# Designing a minibinder against a nucleoside deaminase

A tryptophan sits in a loop near the N-terminus of our target, a nucleoside deaminase from Actinomycetes, offering a broad ring for packing and an NH for hydrogen bonding. Every structure and outcome here comes from a prediction model, and binding has not been measured.

Target sequence: MRDEPQWPNDDAMMQIAIEEAQTGFGQGGIPVGAVLATPTALLGAGHNERVQRGDPTAHGEMSCLRAAGSRSSYAGTTLYTTLSPCPMCSGAIVLFQIPRVIIAERVTYTGDVDFLRGHGVDVDVRADERCVALMSEFQRRSPQLWSDDIGGR

Starting binder: SRRERENNERLIELMRLLRRLKPAGGEEADRIYRERLPTIGEAGANPAAFEPLRRELAEAAERAEREARRQ

In silico complex, binder last:
């Protein structure tokens, strides 16, 4: 039997992250969403805002952390993200000692799962077909925007 | 459980409403989430708090959308 938090539920938090990604995509942006939560609180949510803000650092995970505000501790948190995090976001996860990350997919972008695990982060990687389809459509429509967001080719 | 499922469904609905009132990007968007996410978390788990908050957010979202159409 899997020992999951009673509230918030991991699946519900990922659903929120997916809906963030969908909202961002509808605004013309990159469809990556994220949520930060504890077993008792919803702390942050957001999506990639590179296009919306003109800000290359505004990845979904970073937008989520910004919405969560300044905090003295991230103990007990889980970060939910629709896509495996890039080196920048992975660095933030490690820097803030976020102990647990759930990643919807790493098919369309491999990301830094080994780096996170090597720093003691508990990483669960899923194969969420909705997230794969969403990112695949985006990459097909906007390959240059995607290339720019991951540091070029 | 059924109760856990219902709590999480309420949370998802409130987040859908909040996203409708959040402007695309910027400091105002960040502030709205920072202010509202704790309240949404509480109301998701509390049916008595849910309905008043749902109405408040729905009305605010409709007002924001009406204002955006004028601009």
């Amino acid at each position: 039997m899997r020992d999951e938090p009673q509230w918030p539920n991991d699946d519900a938090m990922m659903q929120i992250a997916i809906e963030e990604a969908q909202t961002g995509f509808g605004q013309g942006g990159i469809p990556v969403g994220a949520v930060l939560a504890t077993p008792t609180a919803l702390l942050g949510a957001g999506h990639n805002e590179r296009v919306q803000r003109g800000d290359p650092t505004a990845h979904g995970e970073m937008s989520c952390l910004r919405a969560a505000g300044s905090r003295s501790s991230y103990a007990g948190t889980t970060l939910y993200t629709t896509l495996s995090p890039c080196p920048m976001c992975s660095g933030a996860i490690v820097l803030f000692q976020i102990p647990r990350v759930i990643i919807a997919e790493r098919v369309t972008y491999t990301g830094d799962v080994d780096f996170l695990r090597g720093h003691g982060v508990d990483v669960d990687v899923r194969a969420d077909e909705r997230c794969v389809a969403l990112m695949s459509e985006f990459q097909r429509r906007s390959p240059q925007l995607w290339s720019d967001d991951i540091g070029g080719r | 459980s059924r109760r856990e499922r219902e709590n999480n469904e309420r949370l998802i609905e409130l987040m859908r409403l909040l996203r409708r009132l959040k402007p695309a990007g910027g400091e105002e968007a960040d502030r709205i989430y920072r202010e509202r996410l704790p309240t949404i978390g509480e109301a998701g788990a509390n049916p008595a708090a849910f309905e008043p908050l749902r109405r408040e957010l729905a009305e605010a979202a409709e007002r924001a959308e009406r204002e955006a159409r004028r601009q």

Helix 1 of this 71-residue binder runs from target Trp7 past Ile16 to the acidic Glu19 and Glu20, while helix 2 reaches the strand bearing target Leu42. Residues belong to the binder unless marked as the target's. Each variant is compared with the parent sequence, the best design so far, which stays unless a replacement is announced.

## Asparagine 8 to isoleucine, arginine 19 to lysine, glycine 26 to alanine, glutamate 27 to arginine

Q: What follows from changing helix 1 and the turn into helix 2?

A: Predicted affinity decreases sharply, and no reliable complex emerges. In the parent, Asn8 lies against target Trp7, and Arg19 forms salt bridges with target Glu19 and Glu20. Lysine may bridge these less well, and Arg27 may repel the nearby target Arg53.

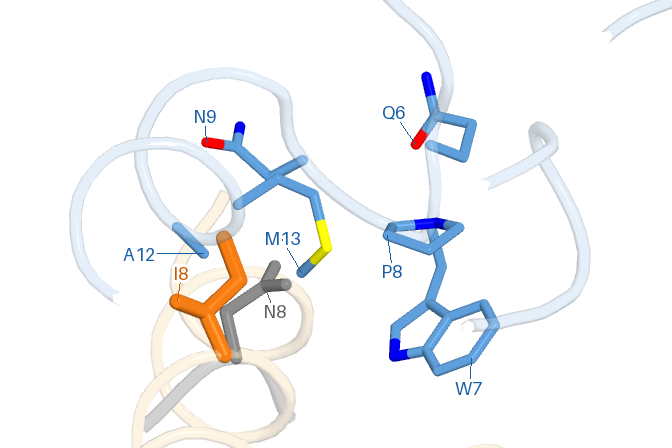
Asparagine 8 to isoleucine, overlaid on the parent pose near target Trp7 and Ala12, with the old side chain gray, the new orange and the target blue. In every panel, a dashed line is a polar contact in that particular model; the text goes by what most predictions agree on, which may be fewer bonds.

## Isoleucine 40 to valine, glycine 41 to isoleucine

Q: How does helix 2 take this pair?

A: The variant is superior by the score and becomes the parent sequence. Gly41 only grazed target Trp7; in a shifted pose, Ile41 packs against target Trp7, Pro8, Thr40, Ala41 and Leu42, probably filling empty space. Val40 also settles onto target Leu42.

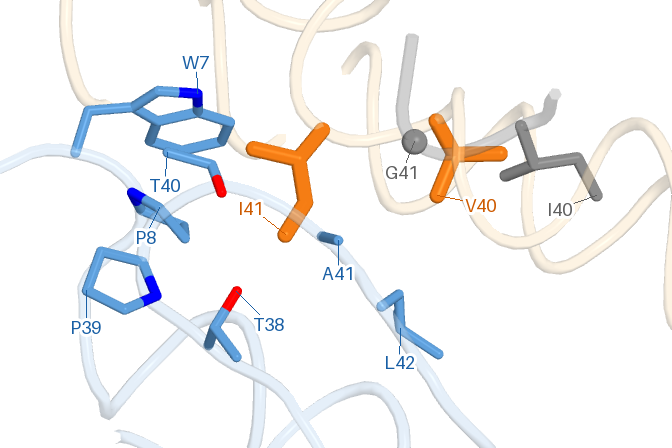
Glycine 41 to isoleucine and isoleucine 40 to valine, by target Trp7 and Leu42.

## Asparagine 7 to tyrosine, isoleucine 12 to tyrosine

Q: What do aromatic rings do on helix 1?

A: The calculation strongly disfavors them. Tyr7 adds target Pro8, and Tyr12 adds target Ala12 and Ile16. But the binder moves, pulling Val40 off target Leu42 and Ile41 off target Pro8, which may outweigh the gains.

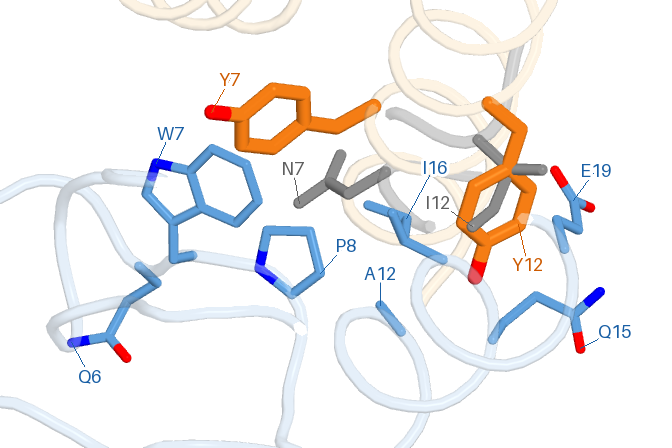
Both mutations to tyrosine, near target Trp7, Gln15 and Ile16.

## Glutamate 9 to arginine, methionine 15 to alanine, glycine 44 to alanine, arginine 70 to glutamate

Q: How do two alanines and two charge reversals fare?

A: Predicted affinity increases, giving a new parent sequence. Ala15 keeps target Ile16 but releases target Leu42, and Ala44 brushes target Trp7. Arg19 gains a hydrogen bond to target Thr23, so trimming the methionine may let the helix seat better. Positions 9 and 70 make no lasting contact.

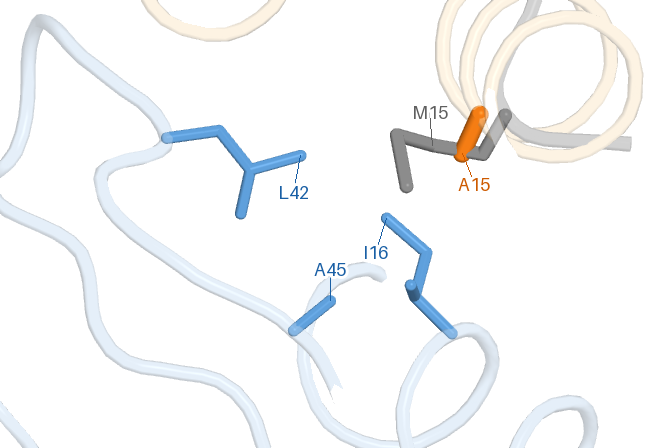
Methionine 15 to alanine, beside target Ile16 and Leu42.

## Asparagine 8 to tyrosine, arginine 16 to leucine, leucine 37 to tryptophan, alanine 45 to valine

Q: What does a more hydrophobic face do?

A: It is predicted to be very damaging, leaving no trustworthy pose. Leucine cannot reproduce Arg16's salt bridge to target Glu19. The other mutations add bulk where the parent already meets target Trp7 and Leu42, possibly crowding them.

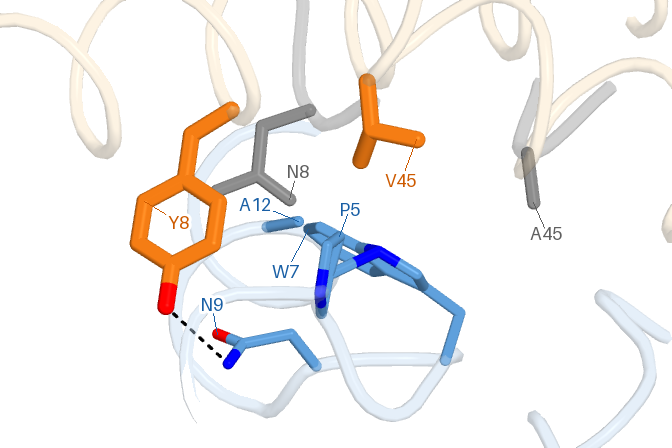
Asparagine 8 to tyrosine and alanine 45 to valine, around target Trp7.

## Proline 23 to threonine, glutamate 59 to proline

Q: What if one proline goes and another arrives?

A: The variant is far inferior by the score and cannot be docked confidently. Neither position held the target, so contacts offer no explanation. Proline lacks a backbone NH and may disrupt helix 3.

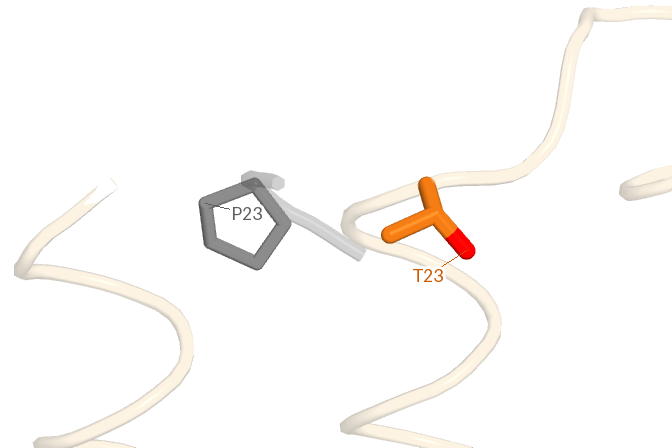
Proline 23 to threonine, overlaid on the parent pose, with no target residue close enough to draw.

## Asparagine 7 to glycine, arginine 16 to glutamine, isoleucine 41 to tyrosine, glutamate 42 to glutamine

Q: What about a glycine, two glutamines and a ring?

A: Predicted affinity decreases greatly. Tyr41 keeps the isoleucine's partners and adds target Leu42, but Gly7 loses target Trp7. Gln16 reduces the salt bridge with target Glu19 to a neutral hydrogen bond, probably a weaker link.

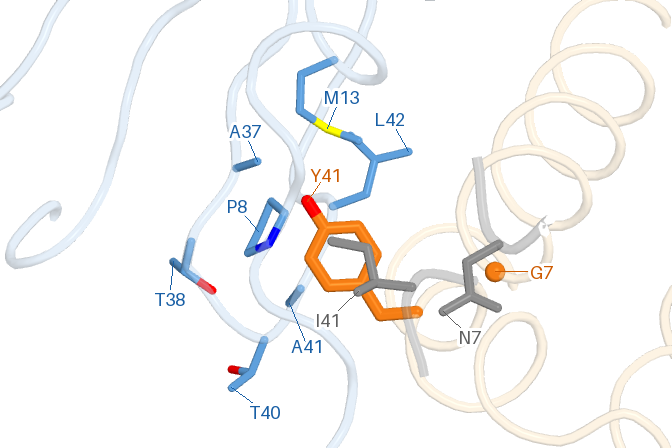
Isoleucine 41 to tyrosine and asparagine 7 to glycine, with target Pro8, Met13 and Leu42.

## Glutamate 4 to arginine, lysine 22 to glutamate, isoleucine 41 to leucine, glutamate 42 to aspartate

Q: How do charge reversals combine with conservative swaps?

A: This set is heavily disfavored by the calculation, and its placement is uncertain. Lys22 hydrogen-bonds to the backbone of target Ala45 in the parent, and glutamate cannot donate such a bond. Leucine also branches differently from isoleucine.

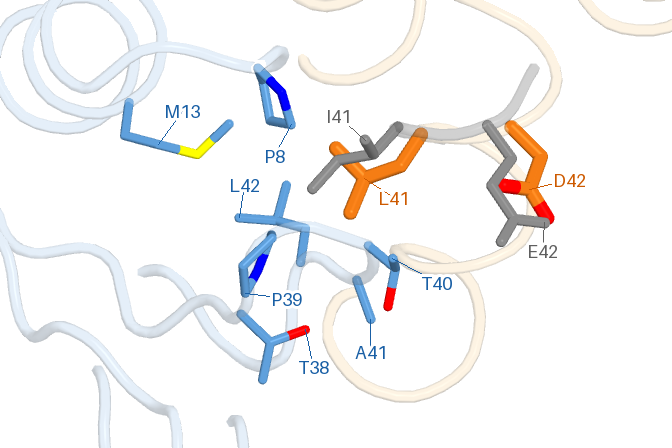
Isoleucine 41 to leucine and glutamate 42 to aspartate, overlaid on the parent pose by target Pro8 and Thr40.

## Asparagine 7 to tyrosine, alanine 15 to leucine, leucine 37 to methionine, proline 38 to phenylalanine

Q: How does the interface respond to longer side chains?

A: The variant is much inferior by the score, with no dependable binding mode. Ala15 and Leu37 already rest on target Ile16 and the Leu42 strand, respectively, so extra bulk may push the helices away.

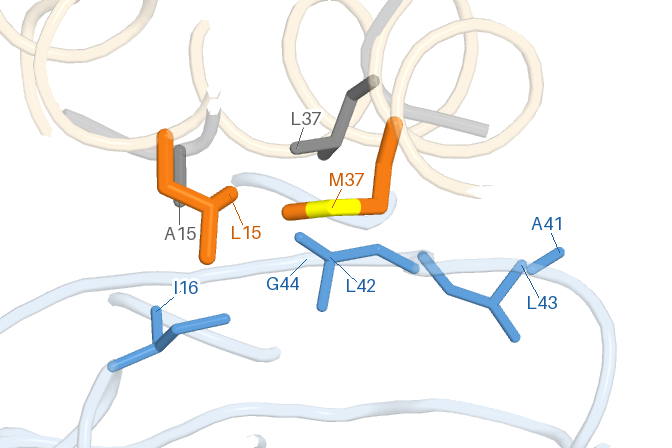
Leucine 37 to methionine and alanine 15 to leucine, overlaid on the parent pose near target Ile16 and Leu42.

## Isoleucine 12 to arginine, isoleucine 41 to arginine, glutamate 42 to leucine, alanine 44 to isoleucine

Q: What happens when arginines replace isoleucines?

A: Predicted affinity decreases steeply, and the pose is unresolved. Ile41 nestles among target Pro8, Met13, Pro39, Thr40 and Ala41, none of which could balance an arginine's charge.

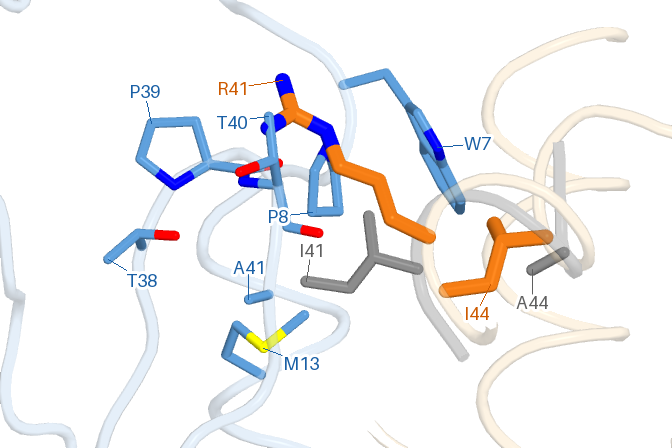
Isoleucine 41 to arginine and alanine 44 to isoleucine, overlaid on the parent pose by target Trp7 and Met13.

## Asparagine 7 to proline, leucine 11 to lysine, tyrosine 33 to leucine, leucine 37 to threonine

Q: And if two leucines turn polar?

A: The combination is predicted to be severely damaging, yielding no credible complex. Leu11 covers target Trp7, Met13 and Ile16, and Leu37 covers target Leu42. These greasy surfaces probably suit polar replacements poorly, and Pro7 may distort helix 1.

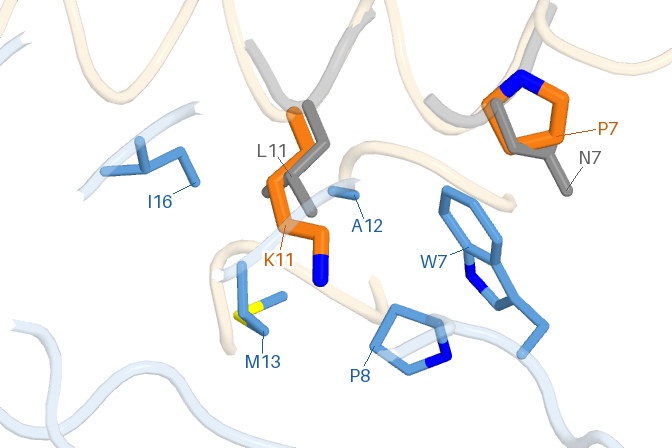
Leucine 11 to lysine and asparagine 7 to proline, overlaid on the parent pose near target Trp7 and Ile16.

## Arginine 16 to tyrosine, arginine 19 to lysine, valine 40 to tyrosine, isoleucine 41 to asparagine

Q: What comes of replacing a pair on each helix?

A: The calculation strongly disfavors it and settles on no convincing pose. Both arginines that paired with target Glu19 are gone, and Asn41 offers an amide to a largely nonpolar pocket.

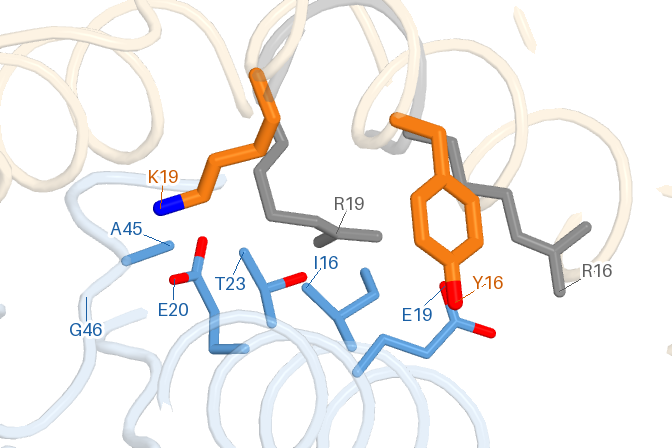
Arginine 19 to lysine and arginine 16 to tyrosine, overlaid on the parent pose by target Glu19 and Thr23.

## Asparagine 8 to isoleucine, isoleucine 41 to valine

Q: How do these branched side chains compare?

A: The variant is inferior by the score. Ile8 adds target Gln15. Val41 gains packing and a backbone hydrogen bond with target Trp7 but loses target Met13, Pro39 and Thr40, suggesting that it underfills the pocket.

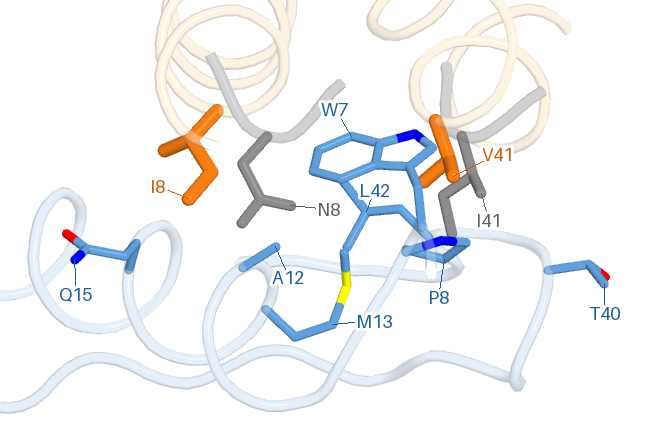
Isoleucine 41 to valine and asparagine 8 to isoleucine, near target Trp7 and Met13.

## Asparagine 8 to aspartate, lysine 22 to alanine, valine 40 to isoleucine, glutamate 70 to arginine

Q: What do two reversions and two fresh mutations bring?

A: Predicted affinity decreases markedly. The binder shifts, and positions 8, 22 and 40 lose their hold on target Trp7, Ala45 and Leu42, respectively. Ala22 cannot make lysine's hydrogen bond, which may contribute.

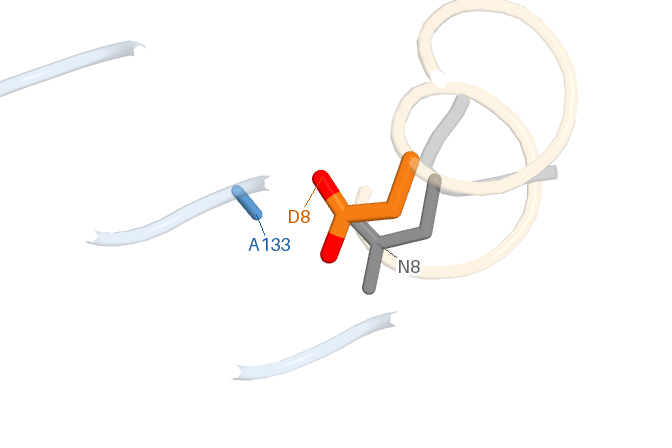
Asparagine 8 to aspartate near target Ala133, with the old binder overlaid on the new pose.

## Arginine 16 to aspartate, isoleucine 41 to threonine

Q: What do smaller polar residues do here?

A: They are predicted to be highly damaging. Asp16 loses target Glu19 and likely repels it. Thr41 hydrogen-bonds to the backbone of target Leu42 but gives up target Pro8, Met13, Pro39 and Ala41.

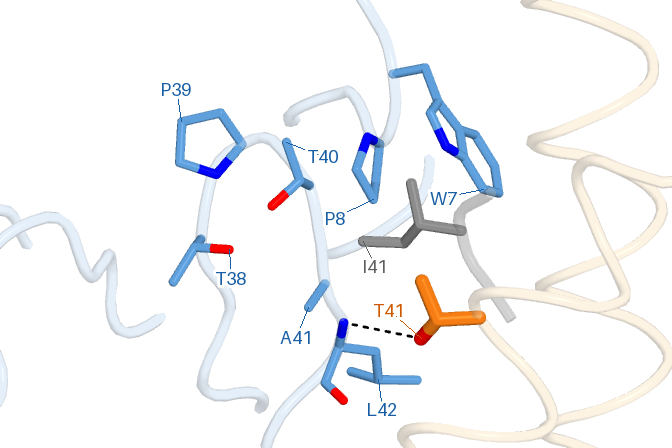
Isoleucine 41 to threonine, by target Trp7, Thr40 and Leu42.

## Arginine 5 to glutamate, proline 23 to threonine, arginine 54 to serine, alanine 61 to valine

Q: What about mutations in helices 1 and 3?

A: The calculation favors this variant, our new parent sequence. Only Thr23 reaches the target, skimming its Gln27, so the benefit is probably indirect: Glu4 and Ile41 now pack against target Trp7, and Asn8 hydrogen-bonds to it. Thr23's presence here points to Pro59 as the earlier problem.

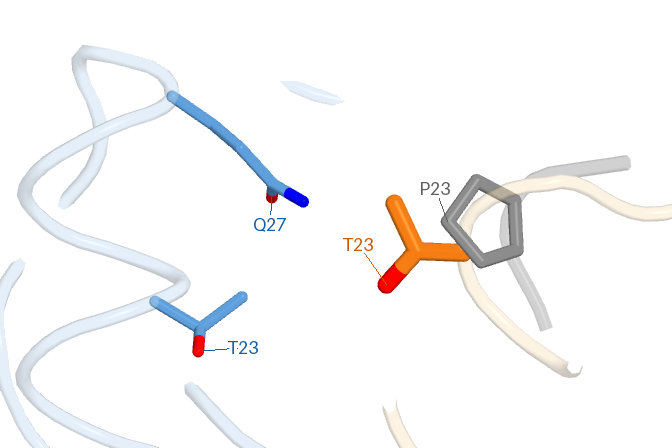
Proline 23 to threonine, near target Thr23 and Gln27.

## Asparagine 7 to glutamate, tyrosine 33 to phenylalanine

Q: What if we add a charge and remove a hydroxyl?

A: Predicted affinity decreases. Glu7 leaves target Trp7, and Glu4, Asn8 and Leu11 lose interactions with it too. Tyr33 had only brushed target Ala45, making position 7 the likelier cause.

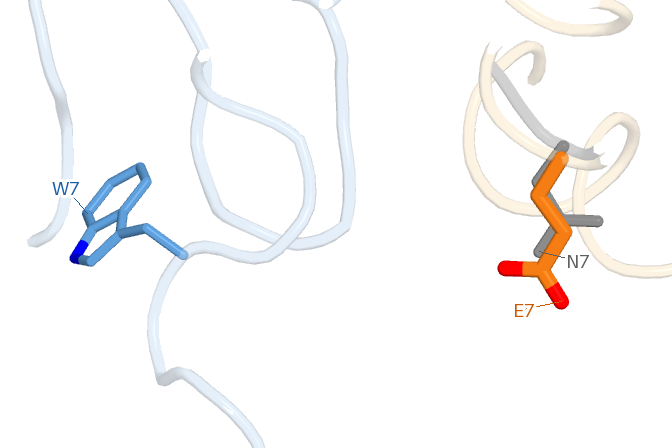
Asparagine 7 to glutamate, with target Trp7.

## Arginine 16 to methionine, isoleucine 41 to leucine

Q: How do flexible hydrophobic replacements perform?

A: They are far inferior by the score. Met16 loses the salt bridge to target Glu19, and Arg19 switches to target Glu20. Leu41 misses target Trp7, Met13 and Pro39, suggesting that shape matters as well as size.

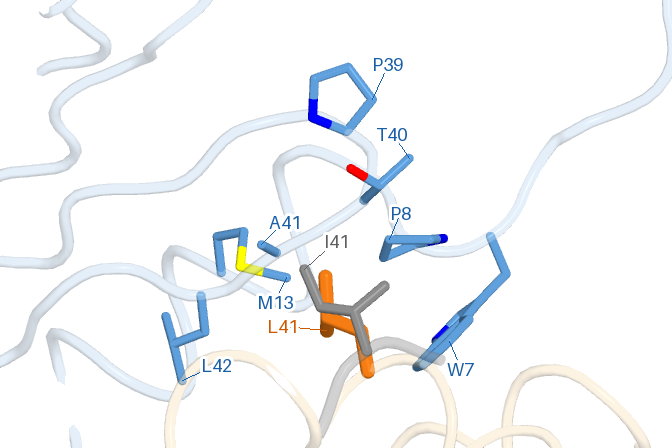
Isoleucine 41 to leucine, among target Trp7, Pro8 and Met13.

## Glutamate 4 to proline, arginine 19 to asparagine, tyrosine 33 to phenylalanine, isoleucine 41 to valine

Q: What results from shortening these side chains?

A: The calculation strongly disfavors the variant. Asn19 keeps a hydrogen bond to target Thr23 but loses the salt bridge with target Glu19. Val41 again misses target Met13 and Pro39, and Asn8's hydrogen bond to target Trp7 disappears.

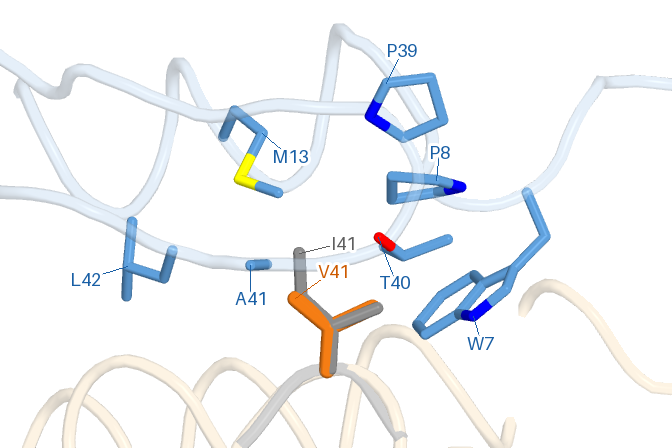
Isoleucine 41 to valine, among target Trp7, Met13 and Pro39.

## What the target wants

The best design carries the three accepted sets of mutations. It is far superior to the start by the score, and its interface is modelled with confidence.

Final binder: SRREEENNRRLIELARLLRRLKTAGGEEADRIYRERLPTVIEAAANPAAFEPLSRELAEAVERAEREAREQ

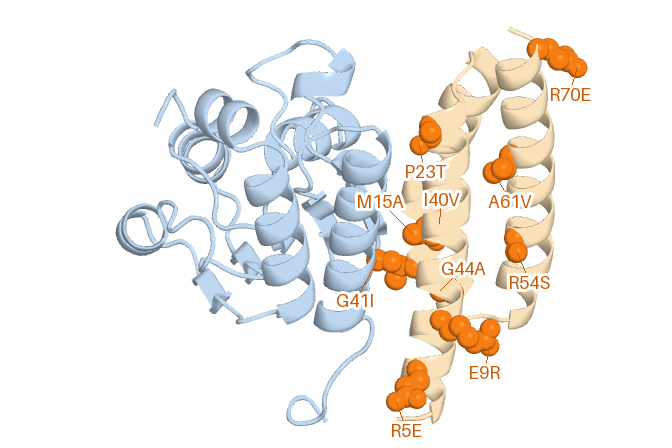
The final complex, with the target pale blue, the binder pale orange and side chains changed from the start as orange spheres.

No mutation is tested alone, so individual preferences are inferences. The predictions favor isoleucine at binder position 41, filling the pocket between target Trp7, Pro8, Met13 and Pro39 to Ala41. They favor Asn7, Asn8 and a small Ala44 and Ala45 around target Trp7, with hydrophobic Leu11, Ala15, Leu37 and Val40 over target Ile16 and Leu42. Target Glu19 is best met by Arg16 and Arg19, and the backbone of target Ala45 by a donor such as Lys22.

The predictions disfavor losing those arginines, placing polar groups on the hydrophobic patch, crowding helix 1 with rings and inserting prolines into helices.